# Substitutions in a minibinder against a ribonuclease P protein

The target was the protein component of ribonuclease P, the enzyme that trims precursor tRNAs, from an unclassified member of Candidatus Riflebacteria. The site spanned several strands and their neighboring helices and loops, mixing aromatic, polar and basic side chains.

Target sequence: MSVGNPQDSGRATLRAHSEFQRVFKEGTRFFRDGLGFCVRKASGISFRFGLSVPRRFGNAVLRNRLRRRIKEVIRHSSVLPESAELVICVNRPCAQFTFASLQAVCEWAFARVTRMRVIEPVAA

Starting design: NLFEKIAKESETPEEMAEWLGFYTGMFFRLFGKDKKLYKEFEKNVKKYIKDKKIRKKAYEYVEDGINS

Here is the predicted structure of the unmutated complex.
């Protein structure tokens, strides 16, 4: 599993392309400290996330370490937003991140997501 | 019309190139290549991004998404 929840359940990852498209269509985009975030809030869903770490930002060892660190921040976070789907994109060389910097930016993003409104689409 | 939403919500051509490309590439990585999606990407890049250097970056972002 390339992404996970705090306990690596299979429901922590975005799976269908329609779910992915929905995050982009309905979500809010923002950037901070070398990470891009696209976030969709909806009632009744579990927290899910996807990671993207482009090859130009590091070799496979560095990219996999960064993925593990981000997953670890998520796994140990006591402030994960509820009812949200989050895509995290890395936009800086992998070597520039420390665990502390990843934790700080992710927790900032989680707090921002927690304050976002849940907006239900009107059913047709 | 997702690509149009992304294009209209982007603040700069560089940001637009990033999201248009990255979304497309991640989709291909997760779900396989999709010719219709790629054509929509190219259409929107040409429609909303005038600078050829920035258009080229959009294609590089597709590769970033595929290789992430």
């Amino acid at each position: 599993m390339s992404v996970g929840n705090p306990q690596d359940s299979g429901r922590a990852t975005l799976r269908a392309h329609s779910e992915f498209q929905r995050v982009f269509k309905e979500g809010t985009r923002f950037f901070r400290d070398g990470l891009g975030f696209c976030v969709r809030k909806a009632s009744g869903i579990s927290f899910r996330f996807g990671l993207s770490v482009p090859r130009r930002f590091g070799n496979a060892v560095l990219r996999n370490r960064l993925r593990r660190r981000i997953k670890e921040v998520i796994r140990h976070s006591s402030v994960l937003p509820e009812s949200a789907e989050l895509v995290i994109c890395v936009n800086r060389p992998c070597a520039q991140f420390t665990f502390a910097s990843l934790q700080a930016v992710c927790e900032w993003a989680f707090a921002r997501v927690t304050r976002m409104r849940v907006i239900e689409p009107v059913a047709a | 019309n997702l690509f149009e939403k992304i294009a209209k919500e982007s603040e700069t051509p560089e940001e637009m190139a990033e999201w248009l490309g990255f979304y497309t590439g991640m989709f291909f990585r997760l779900f396989g290549k999709d010719k219709k999606l790629y054509k929509e990407f190219e259409k929107n890049v040409k429609k909303y991004i005038k600078d050829k250097k920035i258009r080229k970056k959009a294609y590089e972002y597709v590769e970033d998404g595929i290789n992430s």

The starting design, a helical minibinder of 68 residues, could not be placed reliably on the target. All structures and outcomes here were computed, and none came from an experiment.

## Y61F

Y61F removed the hydroxyl from Tyr61 in binder helix 4, whose contacts were unknown. Predicted binding was essentially unchanged, and the starting design stayed. Phe61 only grazed target Arg56, suggesting a peripheral position.

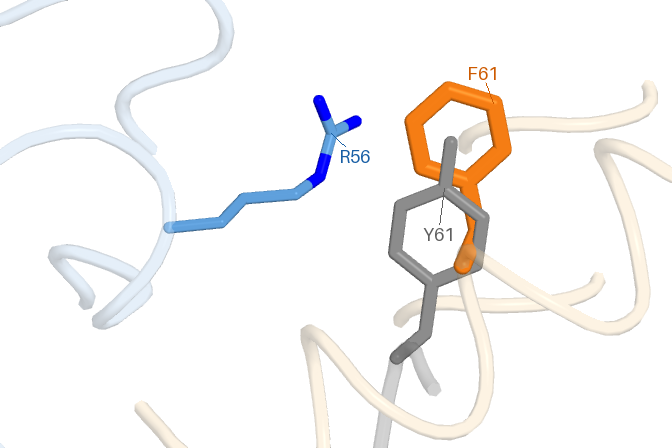
Y61F beside target Arg56, with the old side chain gray, the new one orange and target residues blue. These views use one predicted model apiece and draw its polar contacts as dashes; a bond that most other predictions lack is treated as absent in the text.

## Y23I and F27Y

In binder helix 2, Tyr23 became a branched isoleucine and Phe27 gained a hydroxyl; neither had known partners. Predicted binding was weaker than for the starting design. The binder's placement remained uncertain, so contacts could not explain why.

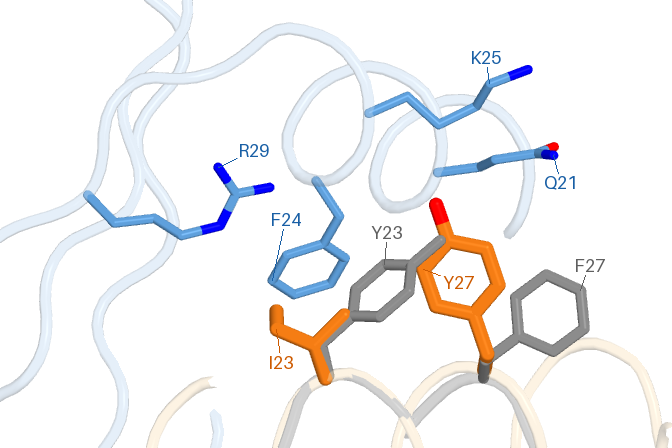
Y23I and F27Y near target Gln21, Phe24, Lys25 and Arg29, with the old binder overlaid on the new pose.

## E9D and F27L

This variant shortened Glu9 in binder helix 1 and exchanged the Phe27 ring for leucine, again with no established contacts. The pair was expected to hurt and was dropped. No dependable complex emerged to suggest a cause.

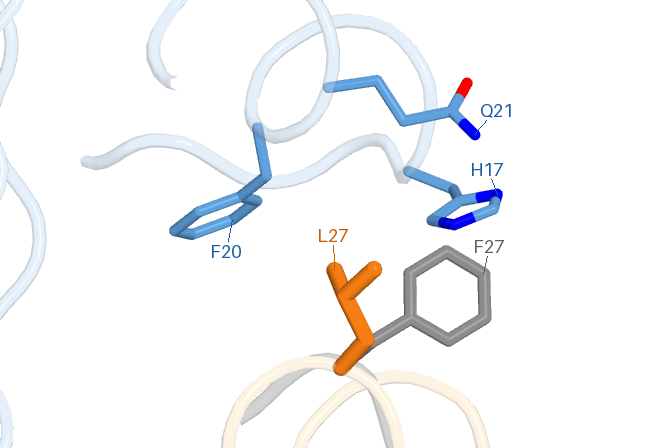
F27L with target His17, Phe20 and Gln21.

## F22R and L30M

Binder Phe22 and Leu30, both in helix 2 and without known partners, became arginine and methionine. Predicted binding was far stronger, and this became the best design so far.

Arg22 hydrogen-bonded to the backbone of target Ser52 and Val90 and to the Ser52 and Asn91 side chains, while resting against Cys89. Met30 lay against target Phe20. Arginine's long reach and hydrogen-bond donors plausibly anchored the helix, although neither substitution was tested alone.

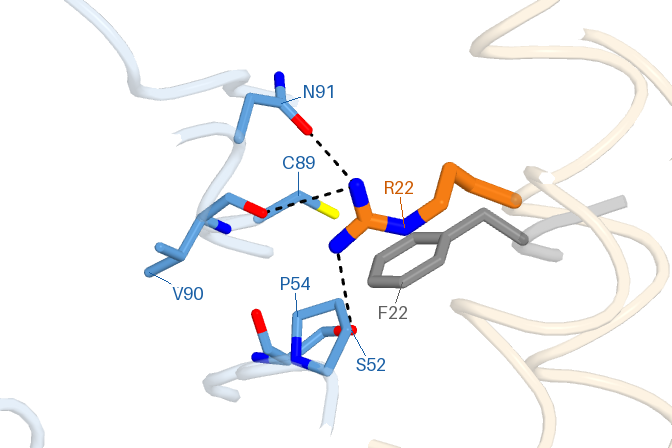
F22R among target Ser52, Pro54, Cys89, Val90 and Asn91.

## Y23T and M30Y

Threonine replaced binder Tyr23, which had touched target Phe20, Gln21 and Phe24 and hydrogen-bonded to Gln21. Tyrosine replaced Met30, which had also met target Phe20. Together they were expected to hurt greatly and were discarded.

Thr23 only brushed target Phe24 and Arg29, while Tyr30 contacted target His17 and Phe20. Binder Trp19, Met26 and Phe27 lost contacts as helix 1 gained some, so the redistributed bulk may have shifted the binder.

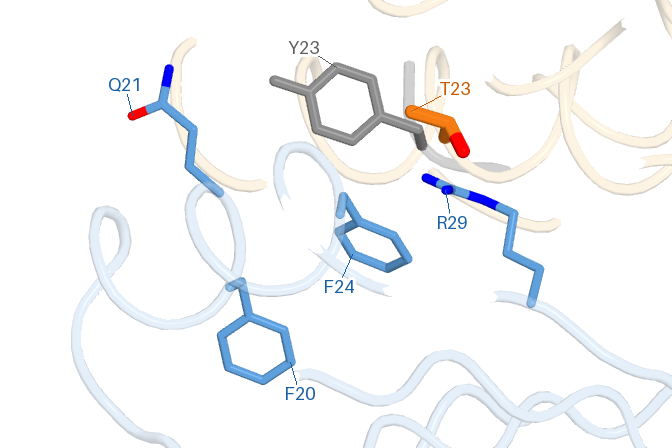
Y23T with target Phe20, Gln21, Phe24 and Arg29.

## I6Q and R22F

Binder Ile6, in helix 1 and lightly touching target Arg29, became glutamine. Arg22, bonded to target Ser52, Val90 and Asn91, reverted to phenylalanine. Predicted binding was far weaker, and the binder no longer had a reliable placement. Phenylalanine cannot supply arginine's hydrogen bonds, a likely cause, though I6Q may have contributed.

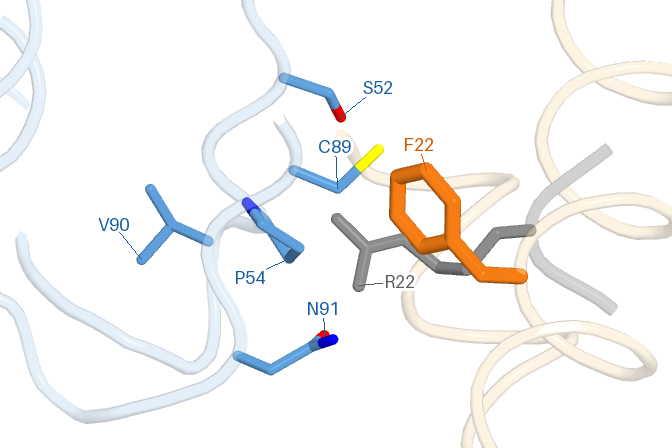
R22F among target Ser52, Pro54, Cys89, Val90 and Asn91.

## Y61H and D64L

In binder helix 4, histidine replaced Tyr61, which had grazed target Arg56. Leucine replaced Asp64, which had lain against target Pro54 and formed a salt bridge with Arg56. The variant was expected to hurt badly, and its contacts could not be assigned. Losing the charge pair was a plausible reason, but was not separated from Y61H.

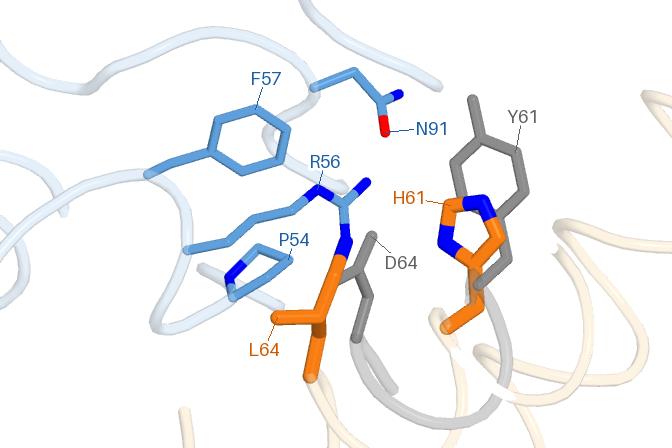
Y61H and D64L near target Pro54, Arg56, Phe57 and Asn91.

## L20F and Y23T

Binder Leu20, in helix 2 with no consistent target contact, became phenylalanine. Tyr23, against target Phe20, Gln21 and Phe24, again became threonine. Predicted binding was stronger, and both substitutions were carried forward.

Phe20 of the binder likewise found no lasting partner, while Thr23 rested on target Phe24. Binder helix 1 traded contacts at target Phe24 and Lys25 for Glu26, Gly27 and Arg29, perhaps reflecting a better seating. Threonine was thus acceptable here, suggesting that its earlier outcome depended on M30Y or on the absence of L20F.

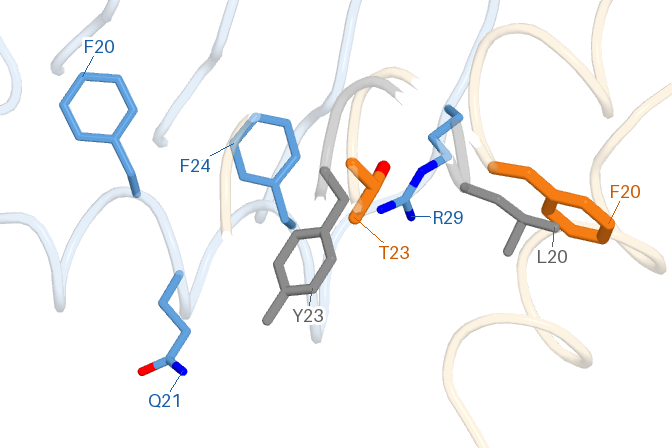
L20F and Y23T with target Phe20, Gln21, Phe24 and Arg29.

## M26L and D64W

Leucine replaced Met26 in binder helix 2, which had touched target Phe24 and Ser52. Tryptophan replaced Asp64, the salt-bridge partner of target Arg56. Predicted binding was much weaker than for the best design so far, with no trustworthy arrangement of the complex. Removing the acid was again a suspect, though branched leucine may also have fitted poorly.

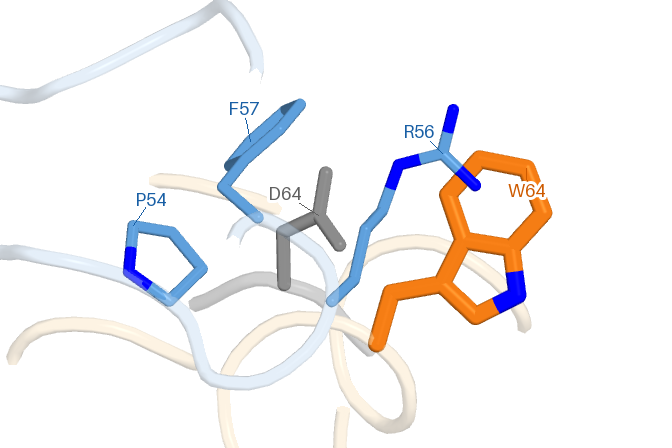
D64W beside target Pro54, Arg56 and Phe57.

## E18F

Glu18 in binder helix 2, which had touched target Phe31 and hydrogen-bonded to Asn91, became phenylalanine. This single substitution was expected to help greatly and joined the best design so far.

The ring contacted target Phe31, Gly36, Cys89 and Asn91. Covering this largely nonpolar patch with an aromatic group instead of a charge probably outweighed the lost hydrogen bond.

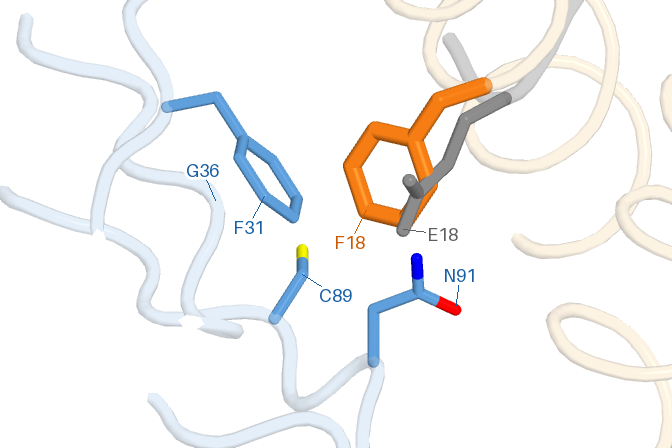
E18F with target Phe31, Gly36, Cys89 and Asn91.

## T23S and M30V

Binder Thr23, which touched target Phe24 and now hydrogen-bonded to Arg29, became serine. Met30, against target His17 and Phe20, became valine. Predicted binding weakened, and neither was kept.

Ser23 only skimmed its partners, and Val30 retained target His17 but not Phe20. Binder Phe27 and Phe31 also lost contacts, so the smaller side chains probably left this stretch underpacked.

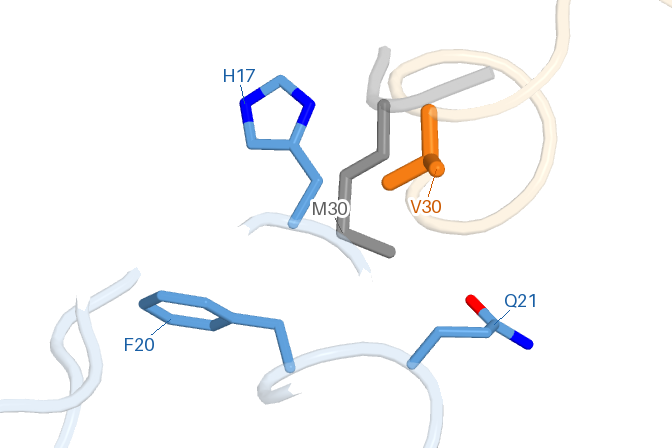
M30V near target His17, Phe20 and Gln21.

## F31Y

F31Y added a hydroxyl to a ring in binder helix 2 that lay against target His17 and Gln21. It was expected neither to help nor to hurt, so phenylalanine stayed. Tyr31 kept both contacts and hydrogen-bonded to target Gln21, perhaps merely replacing a bond to water.

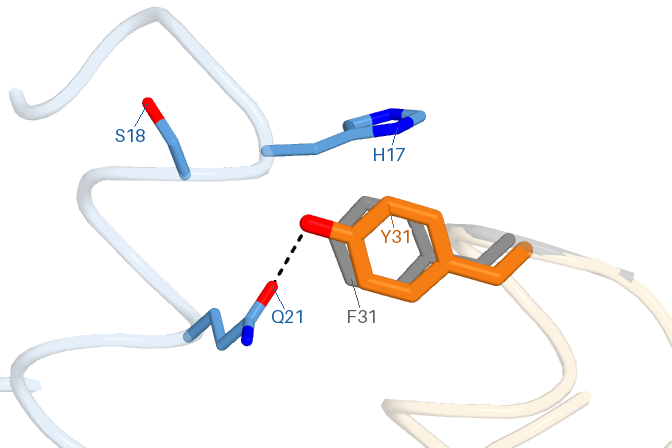
F31Y with target His17, Ser18 and Gln21.

## K5R and F27H

Lys5 in binder helix 1, bonded to the backbone of target Gly27, became arginine. Binder Phe27, against target Gln21, Phe24 and Lys25, became histidine. Predicted binding stayed about level, and the pair was not adopted.

Arg5 bonded to the target backbone from Lys25 to Gly27 but approached the like-charged Arg29, which formed a salt bridge with binder Glu9. His27 scarcely reached target Gln21. Polar gains may have offset lost packing.

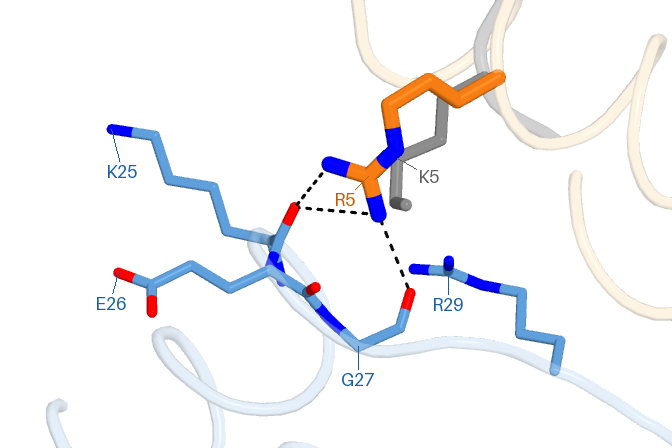
K5R beside target Lys25, Glu26, Gly27 and Arg29.

## E9Q and R22W

Glutamine replaced binder Glu9, which had bonded to the backbone of target Arg29. Tryptophan replaced Arg22, which had bonded to target Ser52 and Val90. The combination was expected to hurt and was set aside.

Gln9 kept its bond and added contacts with target Gly27 and Thr28. Trp22 touched target Phe24, Val87 and Cys89 and bonded to the Ser52 side chain. This packing may not have compensated for arginine's lost bonds to the target backbone.

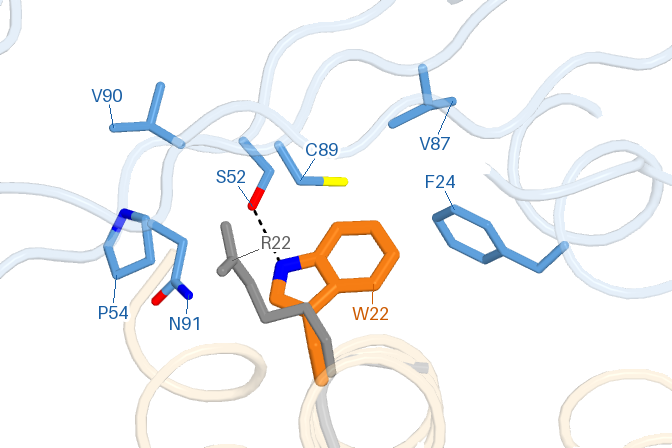
R22W among target Phe24, Ser52, Pro54, Val87, Cys89, Val90 and Asn91.

## R22K and S68R

Binder Arg22, with its bonds to target Ser52 and Val90, became lysine. The terminal Ser68, which had bonded to target Ser52 and touched Pro54, became arginine. Predicted binding was weaker than for the best design so far.

Lys22 reached target Ser52 and Cys89 without the backbone bonds, hinting that positive charge alone was insufficient. Arg68 bonded to the backbone of target Leu51 and Val53, but binder Asn67 lost its bond to target Arg55, so either substitution could have been responsible.

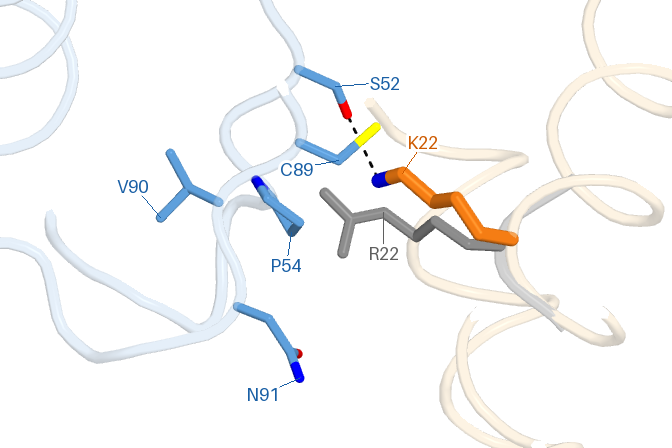
R22K with target Ser52, Pro54, Cys89, Val90 and Asn91.

## F31Y and N67Q

Binder Phe31, against target His17 and Gln21, again became tyrosine. Asn67 in binder helix 4, joined backbone to backbone with target Arg55, became glutamine. Predicted binding hardly moved, and neither was retained.

Tyr31 again bonded to target Gln21, while Gln67 kept the backbone bond and leaned on target Arg55. That bond needs no particular side chain, which may explain the tolerance.

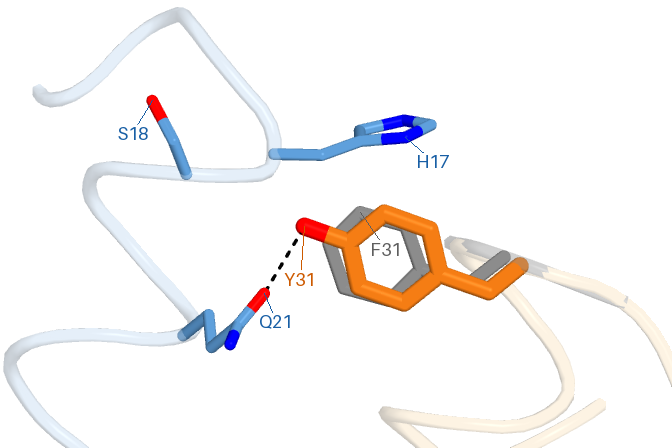
F31Y beside target His17, Ser18 and Gln21.

## R22F and S68Y

Aromatic rings replaced binder Arg22 and Ser68, both of which had bonded to target Ser52 and touched Pro54. This was expected to hurt, and the variant was dropped.

Phe22 lay against target Ser52, Pro54 and Cys89, and Tyr68 against target Ser52, but neither formed a hydrogen bond. This patch appeared to prefer polar partners over packing alone.

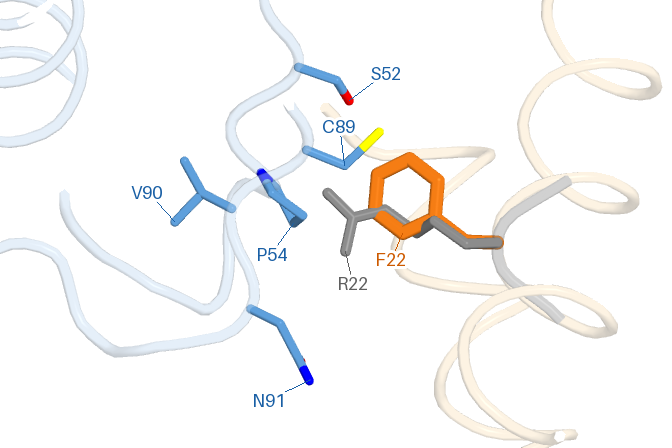
R22F near target Ser52, Pro54, Cys89, Val90 and Asn91.

## K5E

K5E reversed the charge of binder Lys5, which had bonded to the backbone of target Gly27. Predicted binding was about the same, and lysine stayed. Glu5 had no persistent partner, but binder Glu9 gained a salt bridge with target Arg29, possibly compensating.

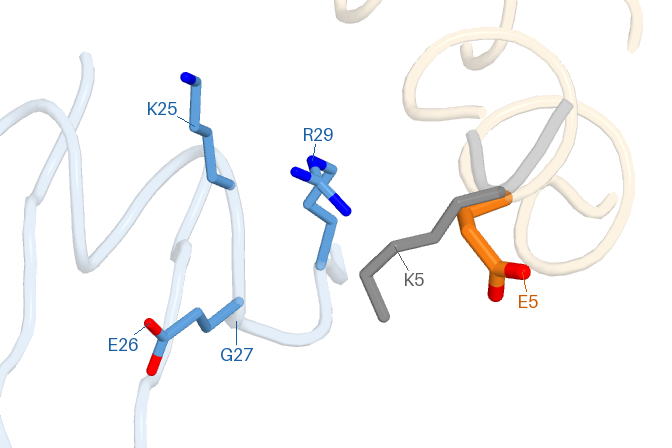
K5E with target Lys25, Glu26, Gly27 and Arg29.

## The design with E18F, L20F, F22R, Y23T and L30M

The best design overall carried these five substitutions. Its predicted binding was far stronger than that of the starting design, and its interface was modelled with confidence.

Final sequence: NLFEKIAKESETPEEMAFWFGRTTGMFFRMFGKDKKLYKEFEKNVKKYIKDKKIRKKAYEYVEDGINS

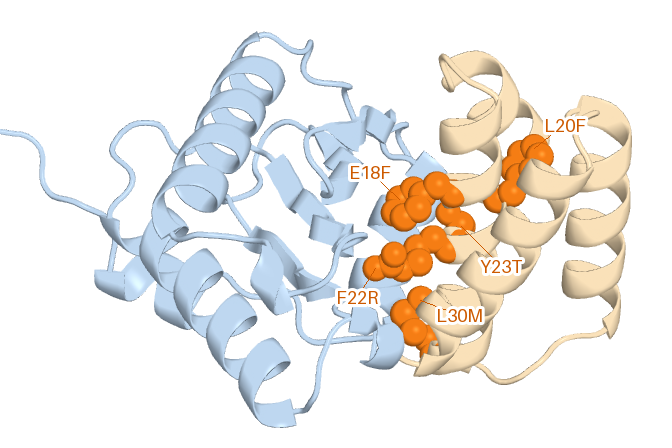
The final complex, with the target pale blue, the binder pale orange and side chains changed from the start as orange spheres.

The predictions favored an interface carried by binder helix 2. The clearest preference was phenylalanine over glutamate at position 18, covering target Phe31, Gly36 and Cys89 alongside the unvaried binder Trp19. Position 22 appeared to want arginine, bonding to the backbone of target Ser52 and Val90. Binder Thr23, Met26 and Met30 supplied packing along target His17, Phe20 and Phe24, while binder Asp64 paired with target Arg56 and binder Ser68 bonded to target Ser52.

The predictions disfavored replacing binder Arg22 with an aromatic residue or lysine, making position 64 hydrophobic, enlarging position 68, or exchanging Met30 for valine or tyrosine, although each warning came from paired substitutions. Binder positions 5, 31 and 67 tolerated the changes tried, and extra contacts there brought no predicted gain.